Tuning a nanobody against a Kelch repeat protein

The nanobody covers a patch of loops on a Kelch repeat protein from Trichostrongylus colubriformis. This surface offers aromatic rings, an isoleucine, acidic side chains and backbone groups available for hydrogen bonding. Nothing here is measured: structures and binding outcomes alike are computed.

Target: MRFDDSNTSFHMKMDSILPYDVEGQCCALHNGYIYIIGGYDGISVTDTIVRYSISDKSSEVLPTRLSTARENHVCEVIFDRYVVVMAGWDGRQALDSVEIFKIIEESPYLIPTGIELSLCQSRNRPASVSIDL

Starting nanobody, numbered sequentially rather than by an antibody scheme: QVQLVESGGGLVQAGGSLRLSCAASGFTDPIHNMGWYRQAPGKEREFVAAIIWDSGKTYYADSVKGRFTISRDNAKNTVYLQMNSLKPEDTAVYYCAVVTRGPGPGGYHTMYWGQGTQVTVSS

Predicted complex (target, then binder):
Amino acid sequence: MRFDDSNTSFHMKMDSILPYDVEGQCCALHNGYIYIIGGYDGISVTDTIVRYSISDKSSEVLPTRLSTARENHVCEVIFDRYVVVMAGWDGRQALDSVEIFKIIEESPYLIPTGIELSLCQSRNRPASVSIDL
Amino acid sequence: QVQLVESGGGLVQAGGSLRLSCAASGFTDPIHNMGWYRQAPGKEREFVAAIIWDSGKTYYADSVKGRFTISRDNAKNTVYLQMNSLKPEDTAVYYCAVVTRGPGPGGYHTMYWGQGTQVTVSS
Repeated sequence: MRFDDSNTSFHMKMDSILPYDVEGQCCALHNGYIYIIGGYDGISVTDTIVRYSISDKSSEVLPTRLSTARENHVCEVIFDRYVVVMAGWDGRQALDSVEIFKIIEESPYLIPTGIELSLCQSRNRPASVSIDL
Repeated sequence: QVQLVESGGGLVQAGGSLRLSCAASGFTDPIHNMGWYRQAPGKEREFVAAIIWDSGKTYYADSVKGRFTISRDNAKNTVYLQMNSLKPEDTAVYYCAVVTRGPGPGGYHTMYWGQGTQVTVSS
């Protein structure tokens, strides 16, 4: 399993955290939880989101999914309350789309904000993107 | 120029068997896996089975485990799905899928889809 080196300041081993093998995912850390988003699960590029509790060492596949499956994308936590997921590859083409989720403390834990943004050009492995909300 | 040719669908009574096949050609990157998905009317496409091309490791949806068997012929770039003990719930259009992997670390995975073959299981 390999992390995308352009994905923020947080890196960790994934060998015992997920209920499935994945590569090309992005990770977002918030309040002791790691959100493991998308990637390639060994069969397909996926839209799955997993929430991992660091303290409990347990994971949950969320009911919330990406609107578009993606690998080699980037994610960030902004304003300590939003997960921004951008760019990557959907199995057919590079993506210019951005998905924004609000973090909440009860299931489903991530709520799509409905805000739809696009980058100027599609990128498979963006380093970072600044956006206004 | 990538082509997937599916065959073997049809009408069968519950409890019966069918064998699907799918031949892939025209790809330039190595095949990583081949498999089958299905879509029933009014439902989303769902995973059925896949086989990893180099290792032969197989994966199945829970709903088909023990009844369906995926296999491959690497020389023909062909995947097969043996479907036994068919149920009316198995009625769907079955799609062959091929995933290729681009070169290098972090190579991108490209998915290709067949046109689909109808499987109808009557009670």

Of the nanobody's binding loops, CDR1 meets target Tyr40, CDR2 rests against Ile43, and CDR3 stretches across Glu23, Tyr40, Glu71 and Trp89. Each mutant is built on and compared with the baseline, the best design so far.

We begin with P105D+T110Y in CDR3, where Pro105 has no lasting contact and Thr110 leans on target Trp89. If these changes are introduced, the predicted verdict for binding is severe impairment. No reliable bound arrangement emerges, so crowding of Trp89 by the tyrosine is only a guess.

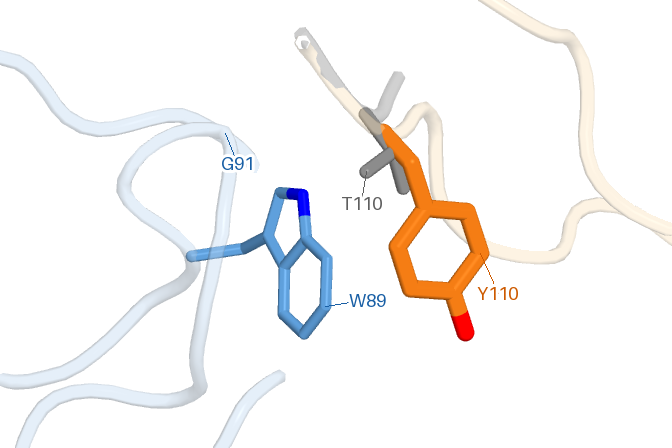
T110Y laid onto the baseline pose, with the old side chain gray, the new one orange, and target Trp89 and Gly91 blue. These views use one predicted model apiece and draw its polar contacts as dashes; a bond that most other predictions lack is treated as absent in the text.

In H32D+I52K, CDR1's His32 starts out packed against and hydrogen-bonded to target Tyr40, while CDR2's Ile52 grazes target Gly42. Given these changes, the mutant is expected to surpass the baseline in binding. Asp32 preserves the Tyr40 interactions, and Lys52 donates a hydrogen bond to the Gly42 backbone, which an isoleucine side chain cannot do. That may help, though either change could contribute. Both are carried forward.

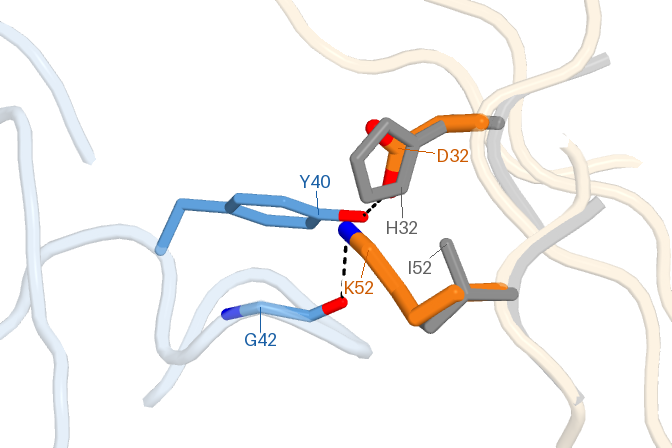
H32D+I52K beside target Tyr40 and Gly42.

N33Q+G106H alters CDR1's Asn33, which hydrogen-bonds to target Tyr40 and the Ile43 backbone, and CDR3's Gly106, whose backbone bonds to target Asn72. Grafting the pair onto the baseline greatly loosens its modelled grip. The mutant cannot be placed with confidence. Glutamine may be too long for asparagine's bonds, or the loop may need glycine's flexibility.

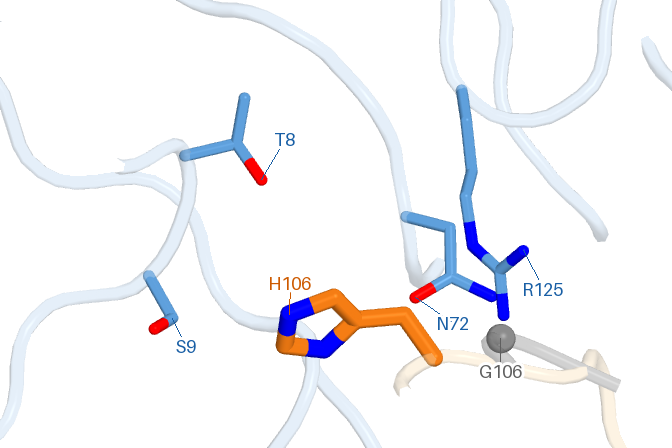
G106H near target Thr8, Ser9, Asn72 and Arg125.

G102R+M111R falls in CDR3, where Gly102 has no regular partner and Met111 bonds backbone to backbone with target Gly91. All told, this mutant is predicted to bind more strongly. Arg111 keeps that bond, lies against target Ser44 and hydrogen-bonds to the Ile43 backbone, although binder Phe47 and His109 lose some packing. Arginine's reach and donor groups plausibly suit this spot, but Arg102, still without a steady contact, could act indirectly. Both changes join the baseline.

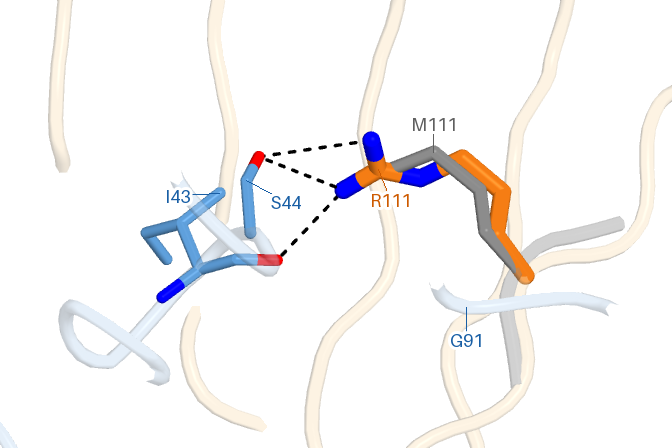
M111R with target Ile43, Ser44 and Gly91.

N33S+H109L replaces Asn33, the link to target Tyr40 and Ile43, and CDR3's His109, which rests on Tyr40, hydrogen-bonds to target Glu71, and engages Glu71 and Trp89 through its backbone. Should these changes be made, predicted recognition deteriorates sharply. No trustworthy pose results. Serine may be too short, and leucine's side chain cannot hydrogen-bond to Glu71.

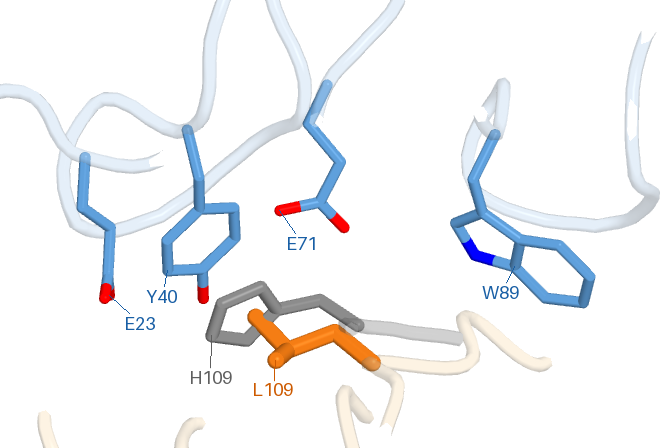
H109L laid onto the baseline pose among target Glu23, Tyr40, Glu71 and Trp89.

D32K+G107D concerns binder Asp32, bonded to target Tyr40, and CDR3's Gly107, whose backbone now bonds to target Asn72. With this pair introduced, the computed verdict is a large loss of binding. Asp107 retains its bond, but Lys32 only brushes Tyr40, and binder Lys52 and Arg111 lose their bonds to Gly42 and Ile43. Lysine may fit poorly beside Tyr40, though either change could unsettle the interface.

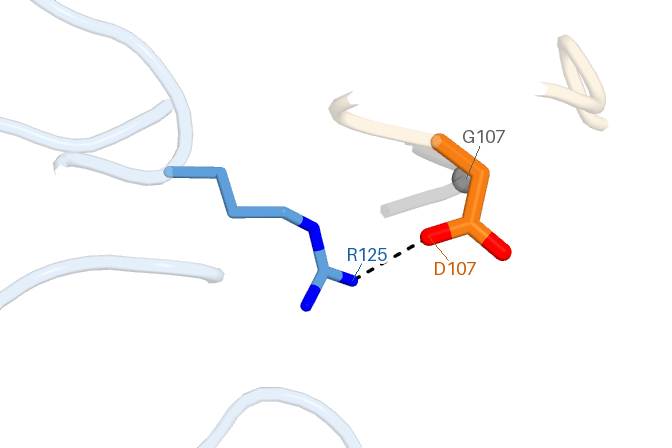
G107D beside target Arg125.

R101Y+H109L changes CDR3's Arg101, salt-bridged to target Glu23, and His109, the partner of target Tyr40 and Glu71. Given both, the mutant is expected to fall far short of the baseline. Its placement is uncertain, but the loss of partners for these acidic residues is a reasonable explanation.

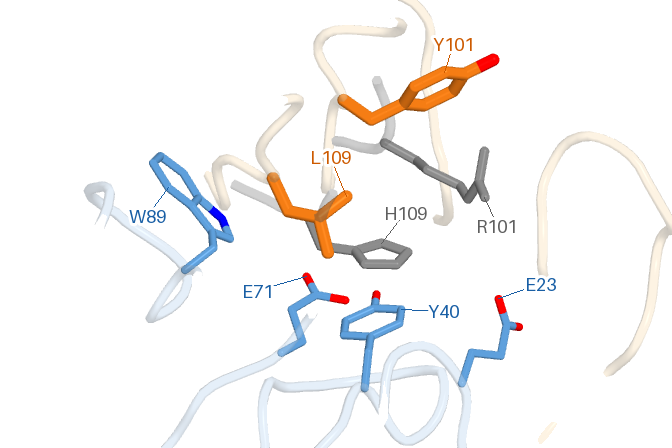
R101Y+H109L with target Glu23, Tyr40, Glu71 and Trp89.

Y59G+H109F involves CDR2's Tyr59, which lies against target Ile43, and again His109 beside target Tyr40 and Glu71. Grafting these onto the baseline is predicted to weaken its hold drastically. No convincing complex forms in the model. Glycine presumably uncovers Ile43, while phenylalanine supplies a ring without histidine's hydrogen-bonding nitrogens.

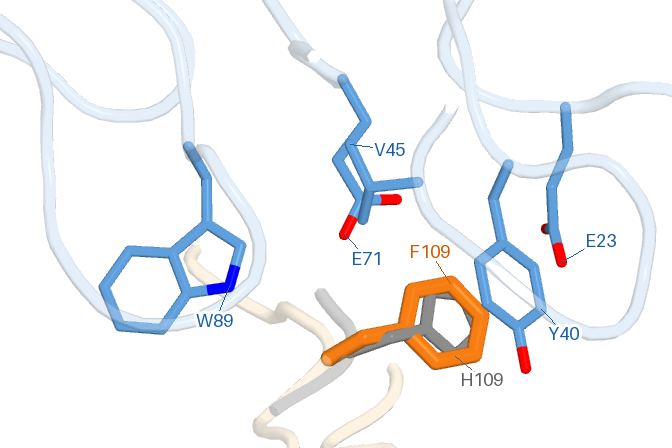
H109F laid onto the baseline pose near target Glu23, Tyr40, Val45, Glu71 and Trp89.

In A50G+V99G, the original CDR2 Ala50 touches target Ile43, and CDR3's Val99 touches target Tyr40. Overall, the mutant is computed to bind more weakly. Gly50 scarcely reaches Ile43, Gly99 holds no steady contact, and binder Asp32 stops packing against Tyr40. Even small nonpolar side chains seem to fill useful space here.

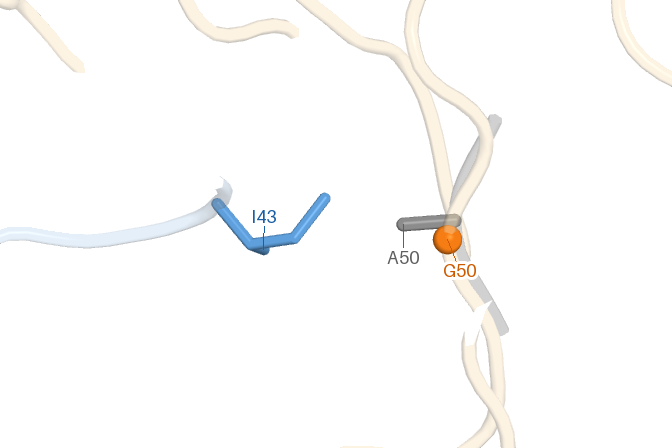
A50G next to target Ile43.

N33F+R111F exchanges binder Asn33 and Arg111, which both bond to the target's Ile43 backbone and also meet Tyr40 and Ser44, respectively. Should both be made, recognition is expected to deteriorate severely. There is no dependable pose to inspect, but phenylalanine's inability to replace those side-chain hydrogen bonds is a likely factor.

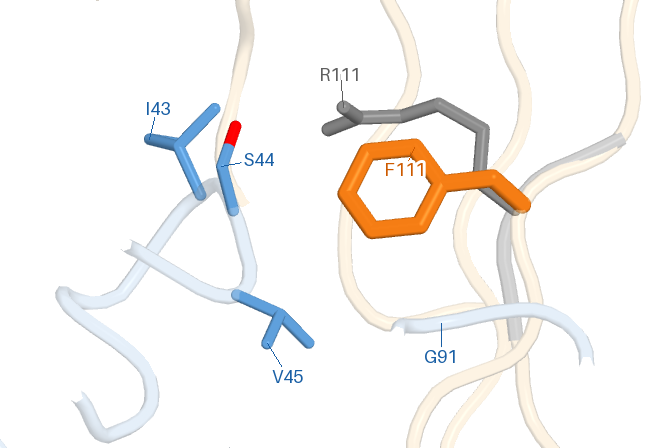
R111F laid onto the baseline pose by target Ile43, Ser44, Val45 and Gly91.

G106S+H109R takes binder Gly106, now only skimming target Asn72, and His109, set against target Tyr40 and Glu71. If the pair is introduced, the modelled verdict is much poorer binding. Yet Ser106 makes a backbone hydrogen bond to target Arg125, and Arg109 forms salt bridges with Glu23 and Glu71. Meanwhile, binder Asp32 and Val99 lose their packing on Tyr40, and the backbone bond to Glu71 disappears. New charge pairs apparently cannot repay a disturbed fit.

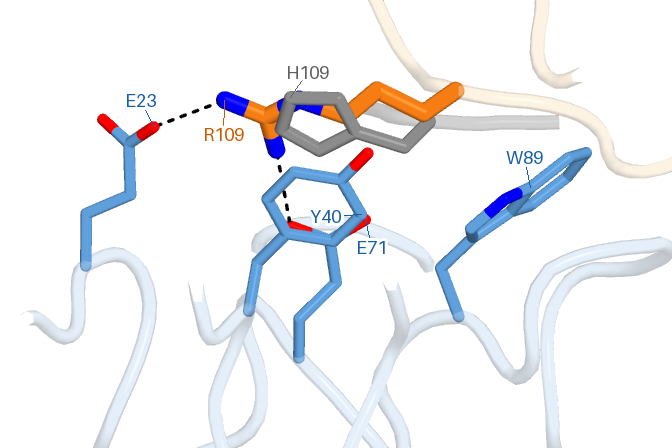
H109R among target Glu23, Tyr40, Glu71 and Trp89.

T110V+R111Q alters CDR3 neighbours: Thr110 on target Trp89, and Arg111 along target Ile43, Ser44 and Gly91. Given these changes, expected binding falls far below the baseline's. The bound position is unresolved. Glutamine may lack arginine's reach, and valine drops threonine's hydroxyl, but their effects cannot be separated.

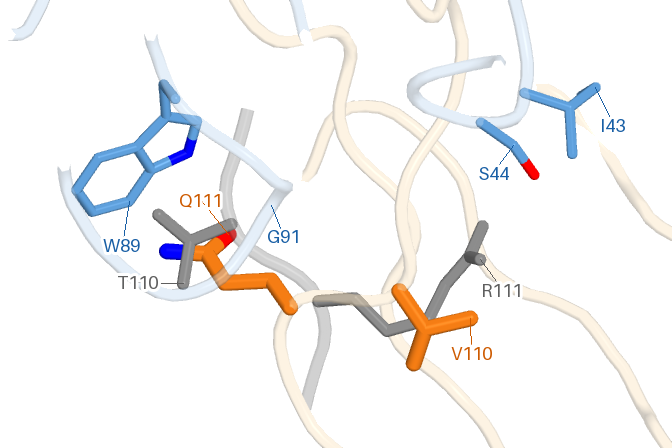
T110V+R111Q laid onto the baseline pose with target Ile43, Ser44, Trp89 and Gly91.

T110L+R111F revisits those binder positions, facing target Trp89 and Ile43. Grafting it onto the baseline loosens the predicted grip. Leu110 contacts target Trp89 and Arg92, while Phe111 sits against Ser44 and Gly91 and keeps the backbone pairing. The bond to Ile43 is gone, suggesting that extra nonpolar contact does not replace it.

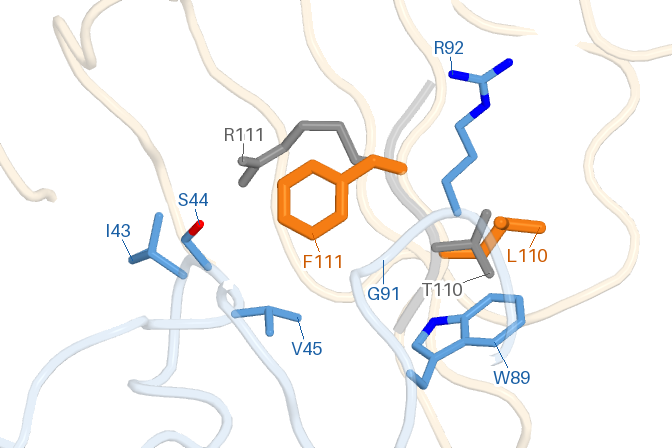
T110L+R111F with target Ile43, Ser44, Val45, Trp89, Gly91 and Arg92.

A50I+T110G changes binder Ala50, against target Ile43, and Thr110, against target Trp89. All told, the mutant is predicted to bind far more weakly. Ile50 still meets Ile43, but binder Asn33 loses its packing there and Arg111 its hydrogen bond. Gly110 leaves Trp89 and just grazes target Gly91. Crowding at one site and a gap at the other may both matter.

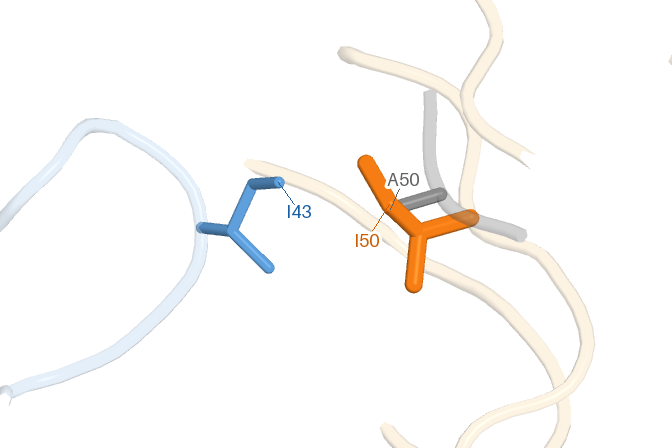
A50I next to target Ile43.

Y108W+H109K replaces CDR3's Tyr108, resting on target Trp89, and His109, which engages target Tyr40, Glu71 and Trp89. Should these changes be made, computed recognition declines steeply. No credible pose is available to explain why. Flexible lysine may imitate histidine's ring poorly, or tryptophan may be too bulky.

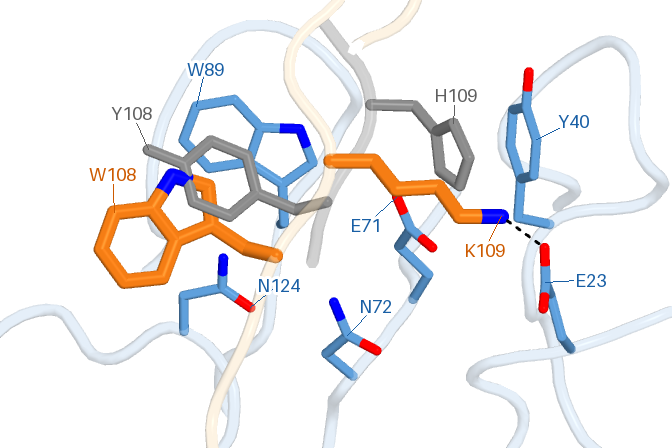
Y108W+H109K with target Glu23, Tyr40, Glu71, Asn72, Trp89 and Asn124.

The best design overall carries H32D+I52K+G102R+M111R. Its interface is modelled with confidence, and it is predicted to bind far better than the starting nanobody.

Final sequence: QVQLVESGGGLVQAGGSLRLSCAASGFTDPIDNMGWYRQAPGKEREFVAAIKWDSGKTYYADSVKGRFTISRDNAKNTVYLQMNSLKPEDTAVYYCAVVTRRPGPGGYHTRYWGQGTQVTVSS

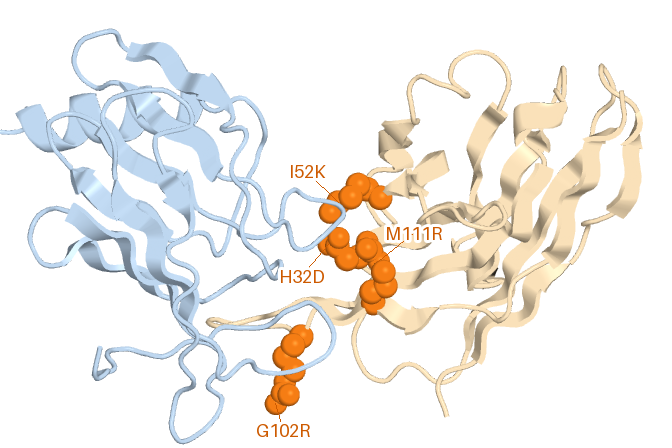
The final complex, with the target pale blue, the binder pale orange and the changed side chains as orange spheres.

The predictions favor a binder that surrounds target Tyr40 and Ile43 while hydrogen-bonding to their loop's backbone. On the nanobody, that means short polar Asp32 and Asn33 at Tyr40, with Val99 alongside, and small Ala50 and aromatic Tyr59 against Ile43. Long donors, Lys52 and Arg111, reach the loop's backbone. Binder Arg101 pairs with target Glu23, Tyr108 and Thr110 cover target Trp89, and His109 combines ring packing with a hydrogen bond to target Glu71.

The predictions disfavor trimming packing residues to glycine, trading hydrogen-bonding side chains for nonpolar ones, and gaining salt bridges at the expense of the fit around Tyr40. Every mutant that replaces binder Asn33, His109 or Thr110 fares worse, so these are best kept, although paired changes leave each residue's own share uncertain.